# Side-chain swaps in a minibinder for the manganese transport regulator

The target is the manganese transport regulator from Eubacteriales.

Target sequence: MEDYLEMIYRICKEENYVRMNQLASNLNVRPSSSTKIVQKLNSIGLVNYEKYGLINLTEKGEKIGEFLYHRHMVIEKFLNIIGVEDSILKDTELMEHYVRPMVLKNIEQFIKFLDSNPGILQKYYEYLKNNNQQF

Starting binder sequence: DDDELFYEVIIEYFEFEDFLSRQKGKKEAREEREEHMATFAKLFKKGDYPELREFLRRLREERRAQ

Computed backbone of the complex, before any changes:
């Protein structure tokens, strides 16, 4: 359900609406599978959807979608900082589902601290070099 | 505060739904899941997030006891 709502938010940022086949294609799933999940999201008041119609976000759906998108960006940035490169998208998507809102807030604050203190981050990278870390 | 609780309850519900969707029991598990979803949807539309948090807490206790 989270991946669907996040993807709907990403598409709606550009176009305000989502077609079912577009959503399914972006998630690499069957349209019948995406229809079931979209119906669940509609039943709890996160999207507006009618048969043969376009999908759009409710106010609650947009709030949650924005949070999920922001969570993805924060987790991806964090993984990049600690040295995840080739698999960063996959690892972000696997990890983000287990990060509660309070934990996310603390991670974001730590990233902001590092951005304001680049010398600290440089010391961390020197530590990694000196310890010959393999990833 | 209401915003934090709002995000907390919906994220907890998504985790709970994912957990239930992985259960192997067919009829009984599906019927129970549909009832939980209907209760969640009703409370969530009302905006009573403290009651919804308590509902989710009770569901976790029931799971632990089994």
């Amino acid at each position: 359900m989270e991946d669907y709502l996040e993807m709907i938010y990403r598409i709606c940022k550009e176009e305000n609406y989502v077609r079912m086949n577009q959503l399914a294609s972006n998630l690499n799933v069957r349209p019948s599978s995406s229809t079931k999940i979209v119906q669940k999201l509609n039943s709890i008041g996160l999207v507006n959807y009618e048969k043969y119609g376009l999908i759009n976000l409710t106010e609650k759906g947009e709030k949650i979608g924005e949070f999920l998108y922001h969570r993805h960006m924060v987790i991806e940035k964090f993984l990049n900082i600690i040295g995840v490169e080739d698999s960063i998208l996959k690892d972000t998507e696997l990890m983000e589902h287990y990060v509660r809102p309070m934990v996310l807030k603390n991670i974001e604050q730590f990233i902001k601290f590092l951005d304001s203190n680049p010398g600290i981050l440089q010391k961390y990278y020197e530590y990694l070099k000196n310890n010959n870390q393999q990833f | 505060d209401d915003d934090e609780l709002f995000y907390e309850v919906i994220i907890e519900y998504f985790e709970f739904e994912d957990f239930l969707s992985r259960q192997k029991g067919k009829k009984e598990a599906r019927e129970e899941r549909e009832e939980h979803m209907a209760t969640f949807a009703k409370l969530f539309k009302k905006g009573d997030y403290p009651e919804l948090r308590e509902f989710l807490r009770r569901l976790r206790e029931e799971r632990r006891a089994q």

All structures and binding outcomes here are computed predictions, not measurements.

## Round 1

With the starting binder as the baseline, should I expect the swaps F40H and Y49W to boost binding?

No, expect a large decline. Binder F40 in helix 2 only grazes target I44, as Y49 in helix 3 does target K60. The variant cannot be placed reliably, and such light contacts do not explain why.

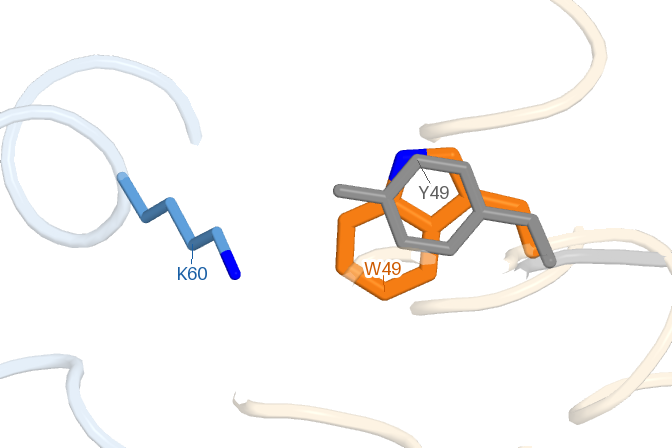
Y49W beside target K60, with the old side chain gray, the new one orange and the target's residue blue. These views use one predicted model apiece and draw its polar contacts as dashes; the discussion ignores those that don't recur across predictions.

## Round 2

Compared with the baseline, does the version with Y7Q, F14L and E15Q bind better?

No, predicted binding declines, and the binder's position becomes uncertain. In helix 1, binder Y7 rests on target K63, F67 and P101, F14 covers target M1, E2, L5 and L46, and E15 brushes target H97. Removing both rings may sacrifice too much packing.

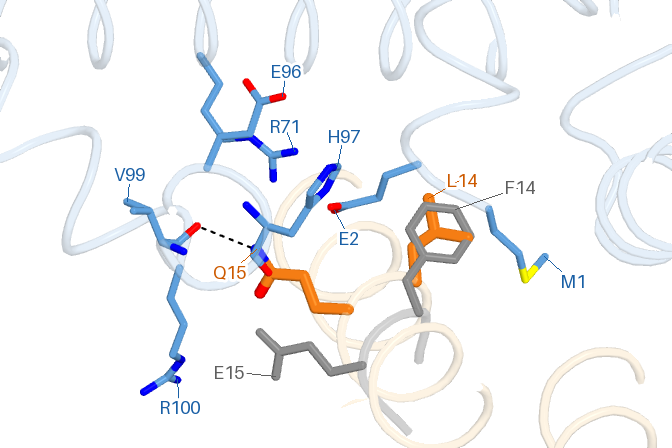
F14L and E15Q, with target residues including M1, E2 and H97.

## Round 3

If the variant with I11Q, F40I, A41T and K45F were made, would it lose grip on the target?

Yes, its predicted grip loosens sharply, leaving no dependable placement. Binder I11 packs against target F67, while F40, A41 and K45 border target I44. A polar glutamine may suit the target's ring poorly, and phenylalanine cannot reproduce K45's hydrogen bond to the target's S43 backbone.

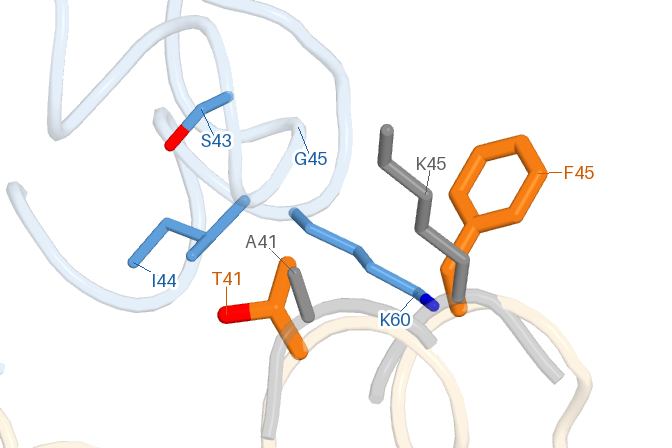
K45F and A41T laid onto the baseline pose, beside target S43, I44, G45 and K60.

## Round 4

Will F14L and S21D let the binder engage the target more strongly?

Yes, more strongly in the prediction, and both swaps enter the baseline. Binder L14 keeps target M1 and E2 but gives up L5 and L46. Farther along helix 1, D21 forms a salt bridge with target K40 where serine has no steady partner, and binder D18 gains a hydrogen bond to the target's M1 backbone. These polar links may outweigh the lost packing.

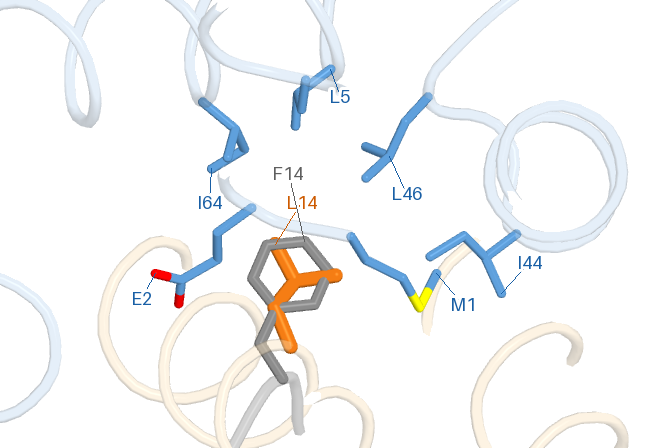
F14L among target M1, E2, L5 and L46.

## Round 5

Should I expect L14D and D18T to boost binding?

No, expect a steep decline, with no trustworthy bound arrangement. Aspartate puts a negative charge where binder L14 meets target M1 and the acidic E2, which is probably unfavorable. Threonine may also disrupt binder D18's hydrogen bonds to the backbone of those residues.

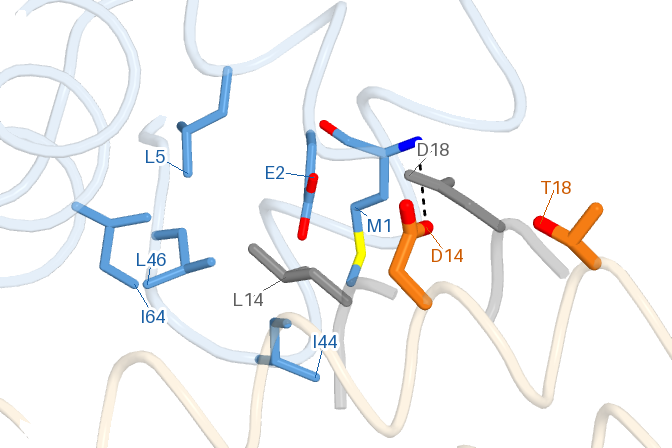
L14D and D18T, with target residues including M1 and E2.

## Round 6

Does the version with D3W, E4D, D18N and F44L improve on the baseline's binding?

No, modelled binding falls greatly. Binder W3 packs against target K60 and K63 but forfeits the K63 salt bridge, and N18 loses the hydrogen bonds to target M1 and E2. Binder D4 has no steady partner, while L44 in helix 2 trades target L46 and K60 for I44. The lost polar links are a plausible cause.

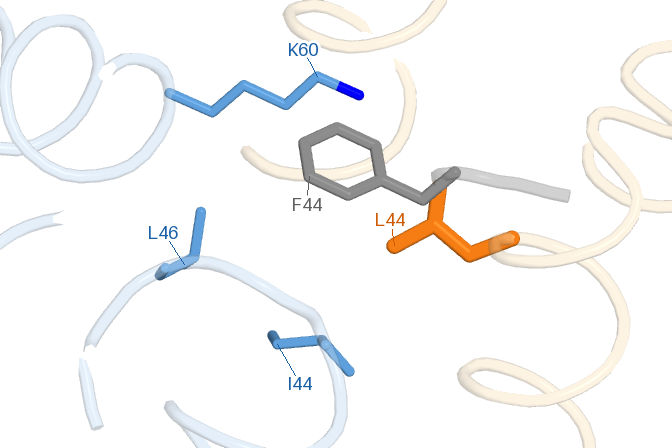
F44L beside target I44, L46 and K60.

## Round 7

Would a variant carrying I11L and F44L lose grip on the target?

No, its grip is predicted to tighten, and it becomes the baseline. Binder position 11 moves from target F67 and L68 to E2, I64 and P101. Binder L44 retains packing against target L46 and K60, and Y13 gains target I44. Leucine's different branching may seat helix 1 better, though neither swap is tested alone.

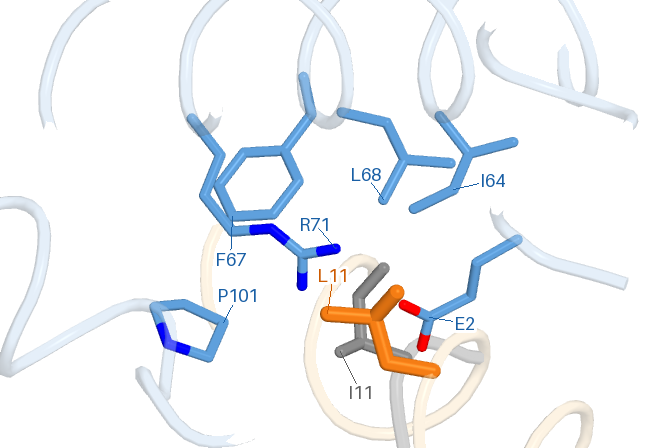
I11L among target E2, I64, F67, L68 and P101.

## Round 8

Will D3S, L11I and Y49F let the binder engage more strongly?

No, predicted engagement is much weaker, and no clear pose emerges. Serine removes the charge pairing binder D3 with target K63, and phenylalanine lacks the hydroxyl of binder Y49, now hydrogen-bonded to target K60. Either loss, or the return to isoleucine at binder position 11, could contribute.

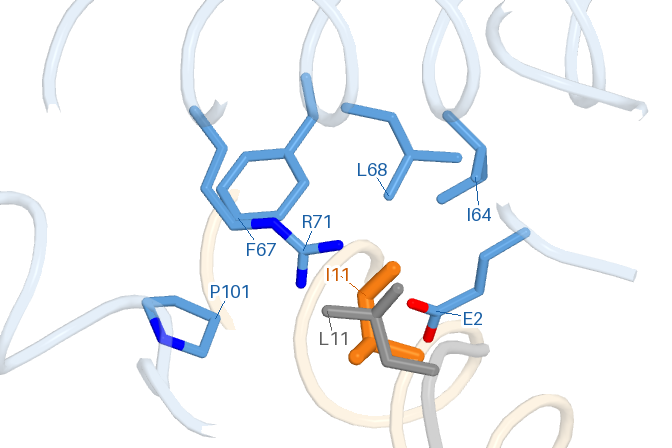
L11I among target E2, I64, F67 and P101.

## Round 9

Should I expect a boost from L11I, L14M, D18M and Y49K?

No, expect a large decline. The binder shifts, with I11 against target F67 and M14 against target M1 and E2. Binder M18 and K49 lose the hydrogen bonds to target M1 and K60 respectively, and D3's salt bridge breaks. The new packing apparently cannot compensate.

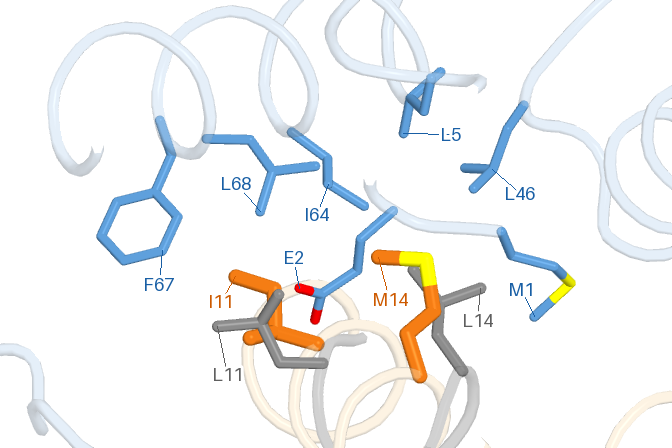
L14M and L11I, with target residues including M1, E2 and F67.

## Round 10

Set against the baseline, is binding improved by Y7F and A38L?

No, computed binding drops heavily. Without its hydroxyl, binder residue 7 keeps target K63 and F67 but exchanges P101 for I64 as the pose shifts. Position 38 in helix 2 has no steady target contact before or after, so any effect of its added bulk is probably indirect.

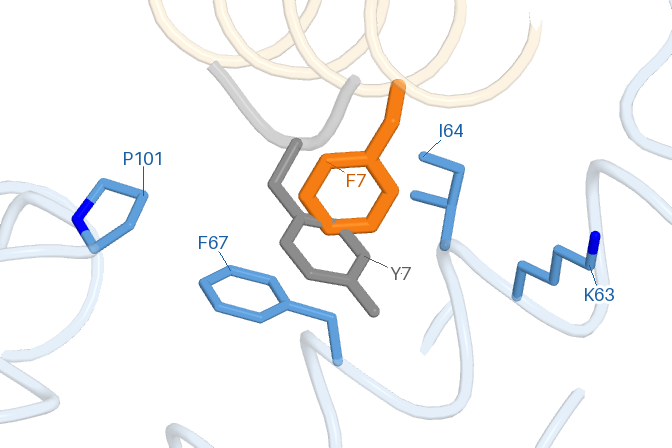
Y7F beside target K63, I64, F67 and P101.

## Round 11

If F6L, Y7I, E17L and P50E were introduced, would the binder lose grip?

No, its modelled grip tightens, and all four swaps join the baseline. Binder L6 keeps only target K60, I7 settles on target I64 and F67, and L17 packs against target M1 and I44 where glutamate merely skims M1. E50 in helix 3 stays off the interface. Aliphatic side chains along helix 1 seem to fit this nonpolar surface well.

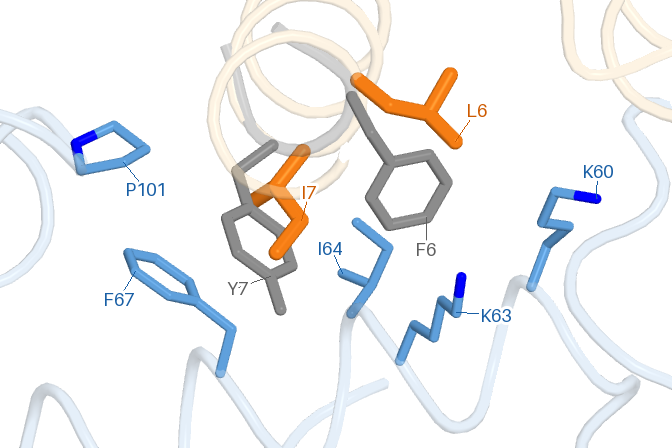
Y7I and F6L beside target K60, K63, I64 and F67.

## Round 12

Will E8R and L17I make the binder engage more strongly?

No, less strongly, according to the prediction. Binder E8 forms a salt bridge with target R100 and leans on P101, whereas arginine does neither. Since binder I17 still reaches target M1 and I44, the charge reversal is the likelier cause.

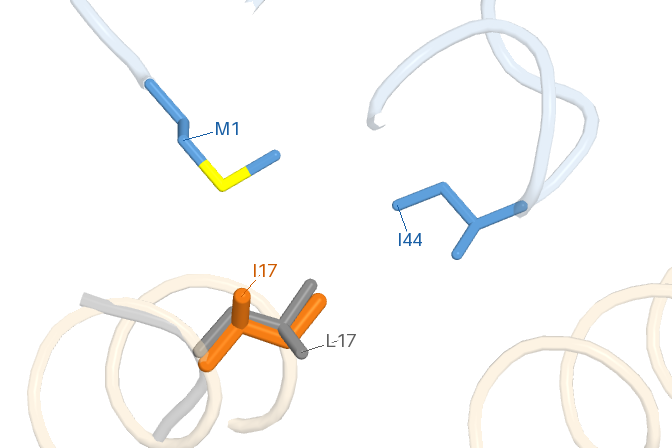
L17I beside target M1 and I44.

## Round 13

Should I expect E4M and L44F to boost binding?

No, expect a sharp decline. Early in helix 1, methionine replaces binder E4's salt bridge to target K105 with packing on P101, and binder E8 loses target R100 too. The ring at binder position 44 adds contact with target I44, seemingly too little to offset those charge pairs.

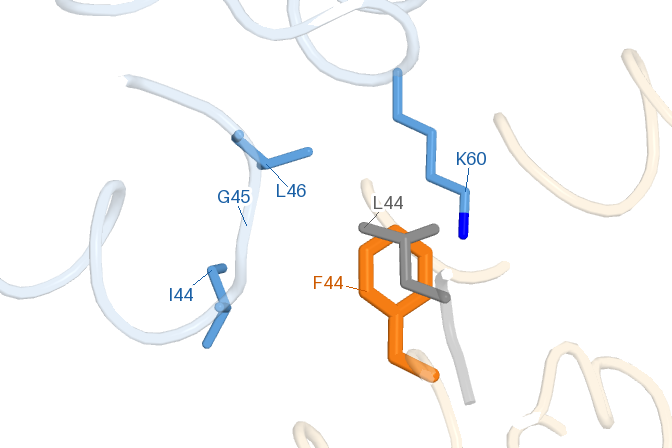
L44F beside target I44, G45, L46 and K60.

## Round 14

Compared with the baseline, does the version with E4T, R33G and F40M bind better?

No, predicted binding is far weaker. Binder T4 cannot form the salt bridge to target K105, and binder positions 37, 40 and 41 all let go of target I44. Removing binder R33 relieves a like-charge encounter with target K40, but glycine may destabilize helix 2.

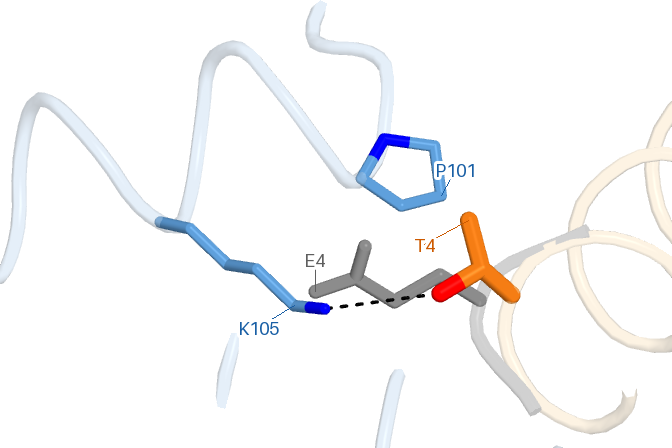
E4T beside target P101 and K105.

## Round 15

Would a variant with E4D, H36A, L59V and R63L lose grip?

Yes, its computed grip loosens greatly. The shorter binder D4 keeps the salt bridge to target K105 but stops packing against it. The other swaps, in helices 2 and 3, lie off the interface, so the contacts do not readily explain a drop this large.

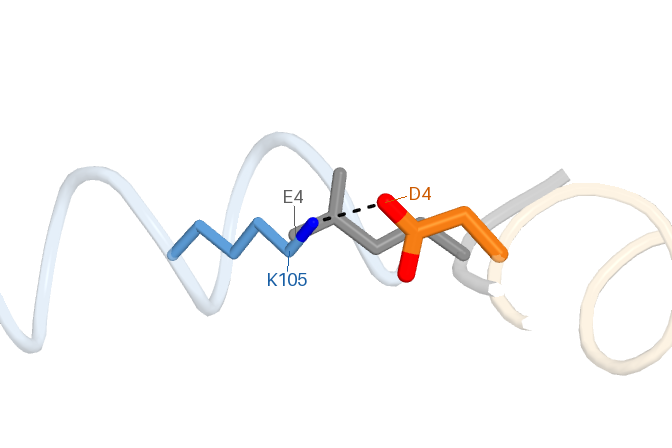
E4D beside target K105.

## Round 16

Will I10V, A41R and L56V let the binder engage more strongly?

Yes, stronger engagement is predicted, and this becomes the baseline. In helix 2, binder A41 reaches only target I44, whereas arginine lies along target S43, I44 and G45 and hydrogen-bonds to the N42 backbone. Binder V10 keeps target L46 and I64, and V56 is off the interface, so arginine's reach is a plausible, though unisolated, explanation.

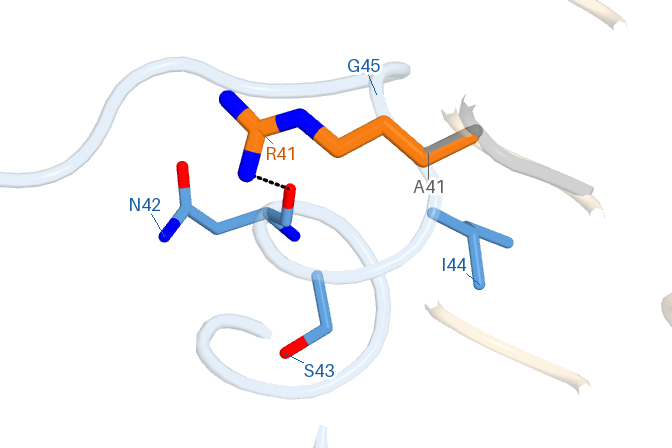
A41R beside target N42, S43, I44 and G45.

## Round 17

Should I expect R33E and E34Q to boost binding?

No, expect about the same binding, so the baseline stands. Binder E33 turns a like-charge encounter with target K40 into a salt bridge, while position 34 remains without a partner. Perhaps the bridge adds little because binder D21 already pairs with that lysine.

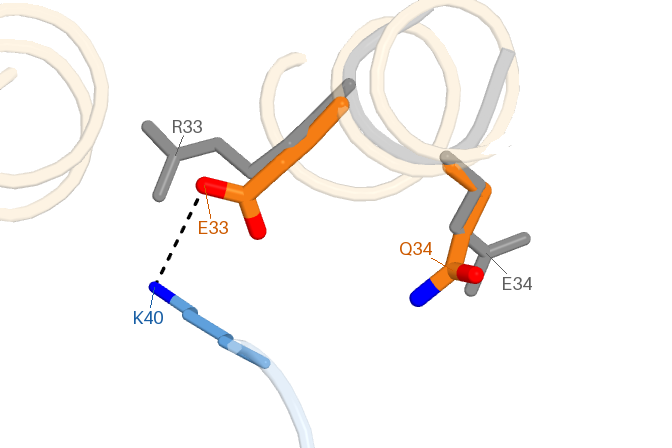
R33E and E34Q with target K40.

## Round 18

Does the version with V10L, L11K and Y13H bind better than the baseline?

No, predicted binding declines severely, with no reliable docking position. Binder V10 sits on target L46 and I64, L11 on target E2, F67 and L68, and Y13 on target I44. Lysine may be costly to bury in this largely nonpolar stretch, and the other swaps may disturb the fit.

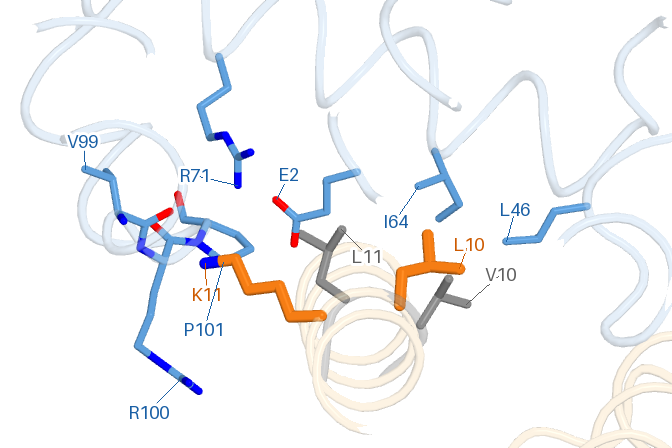
L11K and V10L laid onto the baseline pose, with target residues including E2, L46 and I64.

## Round 19

If the variant with E4M and Y13F were made, would it lose grip?

Yes, its grip is expected to loosen, so neither swap is kept. Binder E4 now only grazes target K105, and methionine packs on target P101 instead. Binder F13 has a lighter hold on target I44 than tyrosine does, and D18 loses its hydrogen bond to target M1, which together may explain the decline.

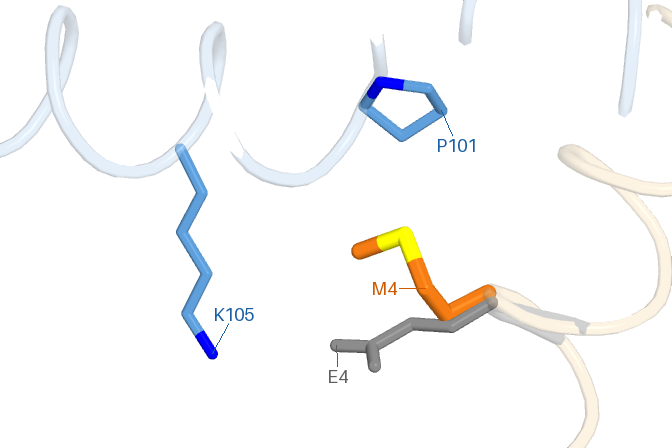
E4M beside target P101 and K105.

## What this target wants from a binder

The best design comes from round 16, with a confidently modelled interface and far better predicted binding than the start. It carries F6L, Y7I, I10V, I11L, F14L, E17L, S21D, A41R, F44L, P50E and L56V.

Final binder sequence: DDDELLIEVVLEYLEFLDFLDRQKGKKEAREEREEHMATFRKLLKKGDYEELREFVRRLREERRAQ

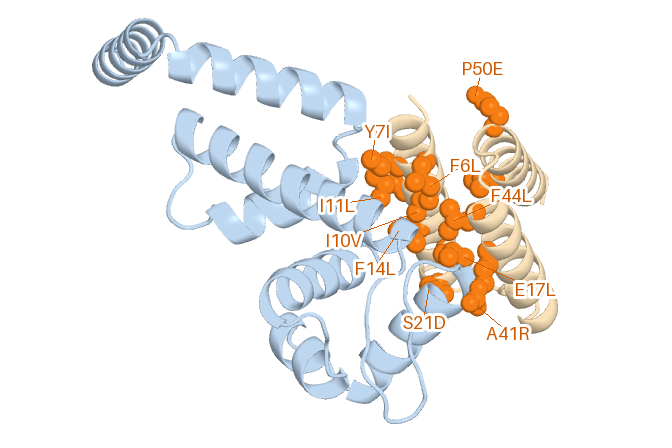
The final complex, with the target pale blue, the binder pale orange and side chains that differ from the start as orange spheres.

The predictions favor an aliphatic face on helix 1: binder I7, V10 and L11 against target L46, I64, F67 and L68, with binder L14 and L17 over target M1. Around it they favor acidic side chains, with binder D3, E8 and D21 pairing with target K63, R100 and K40 respectively, and binder D18 bonding to the target's M1 backbone.

They also favor a long hydrogen-bond donor, binder R41, along target N42 to G45, with binder Y13, M37 and F40 around target I44. Binder L6, L44 and Y49 hold target K60.

Because the swaps come in groups, the cautions are inferences. The predictions disfavor charge at binder positions 11 and 14, removing the acids at 3, 8 and 18, and replacing binder E4, F40 or Y49.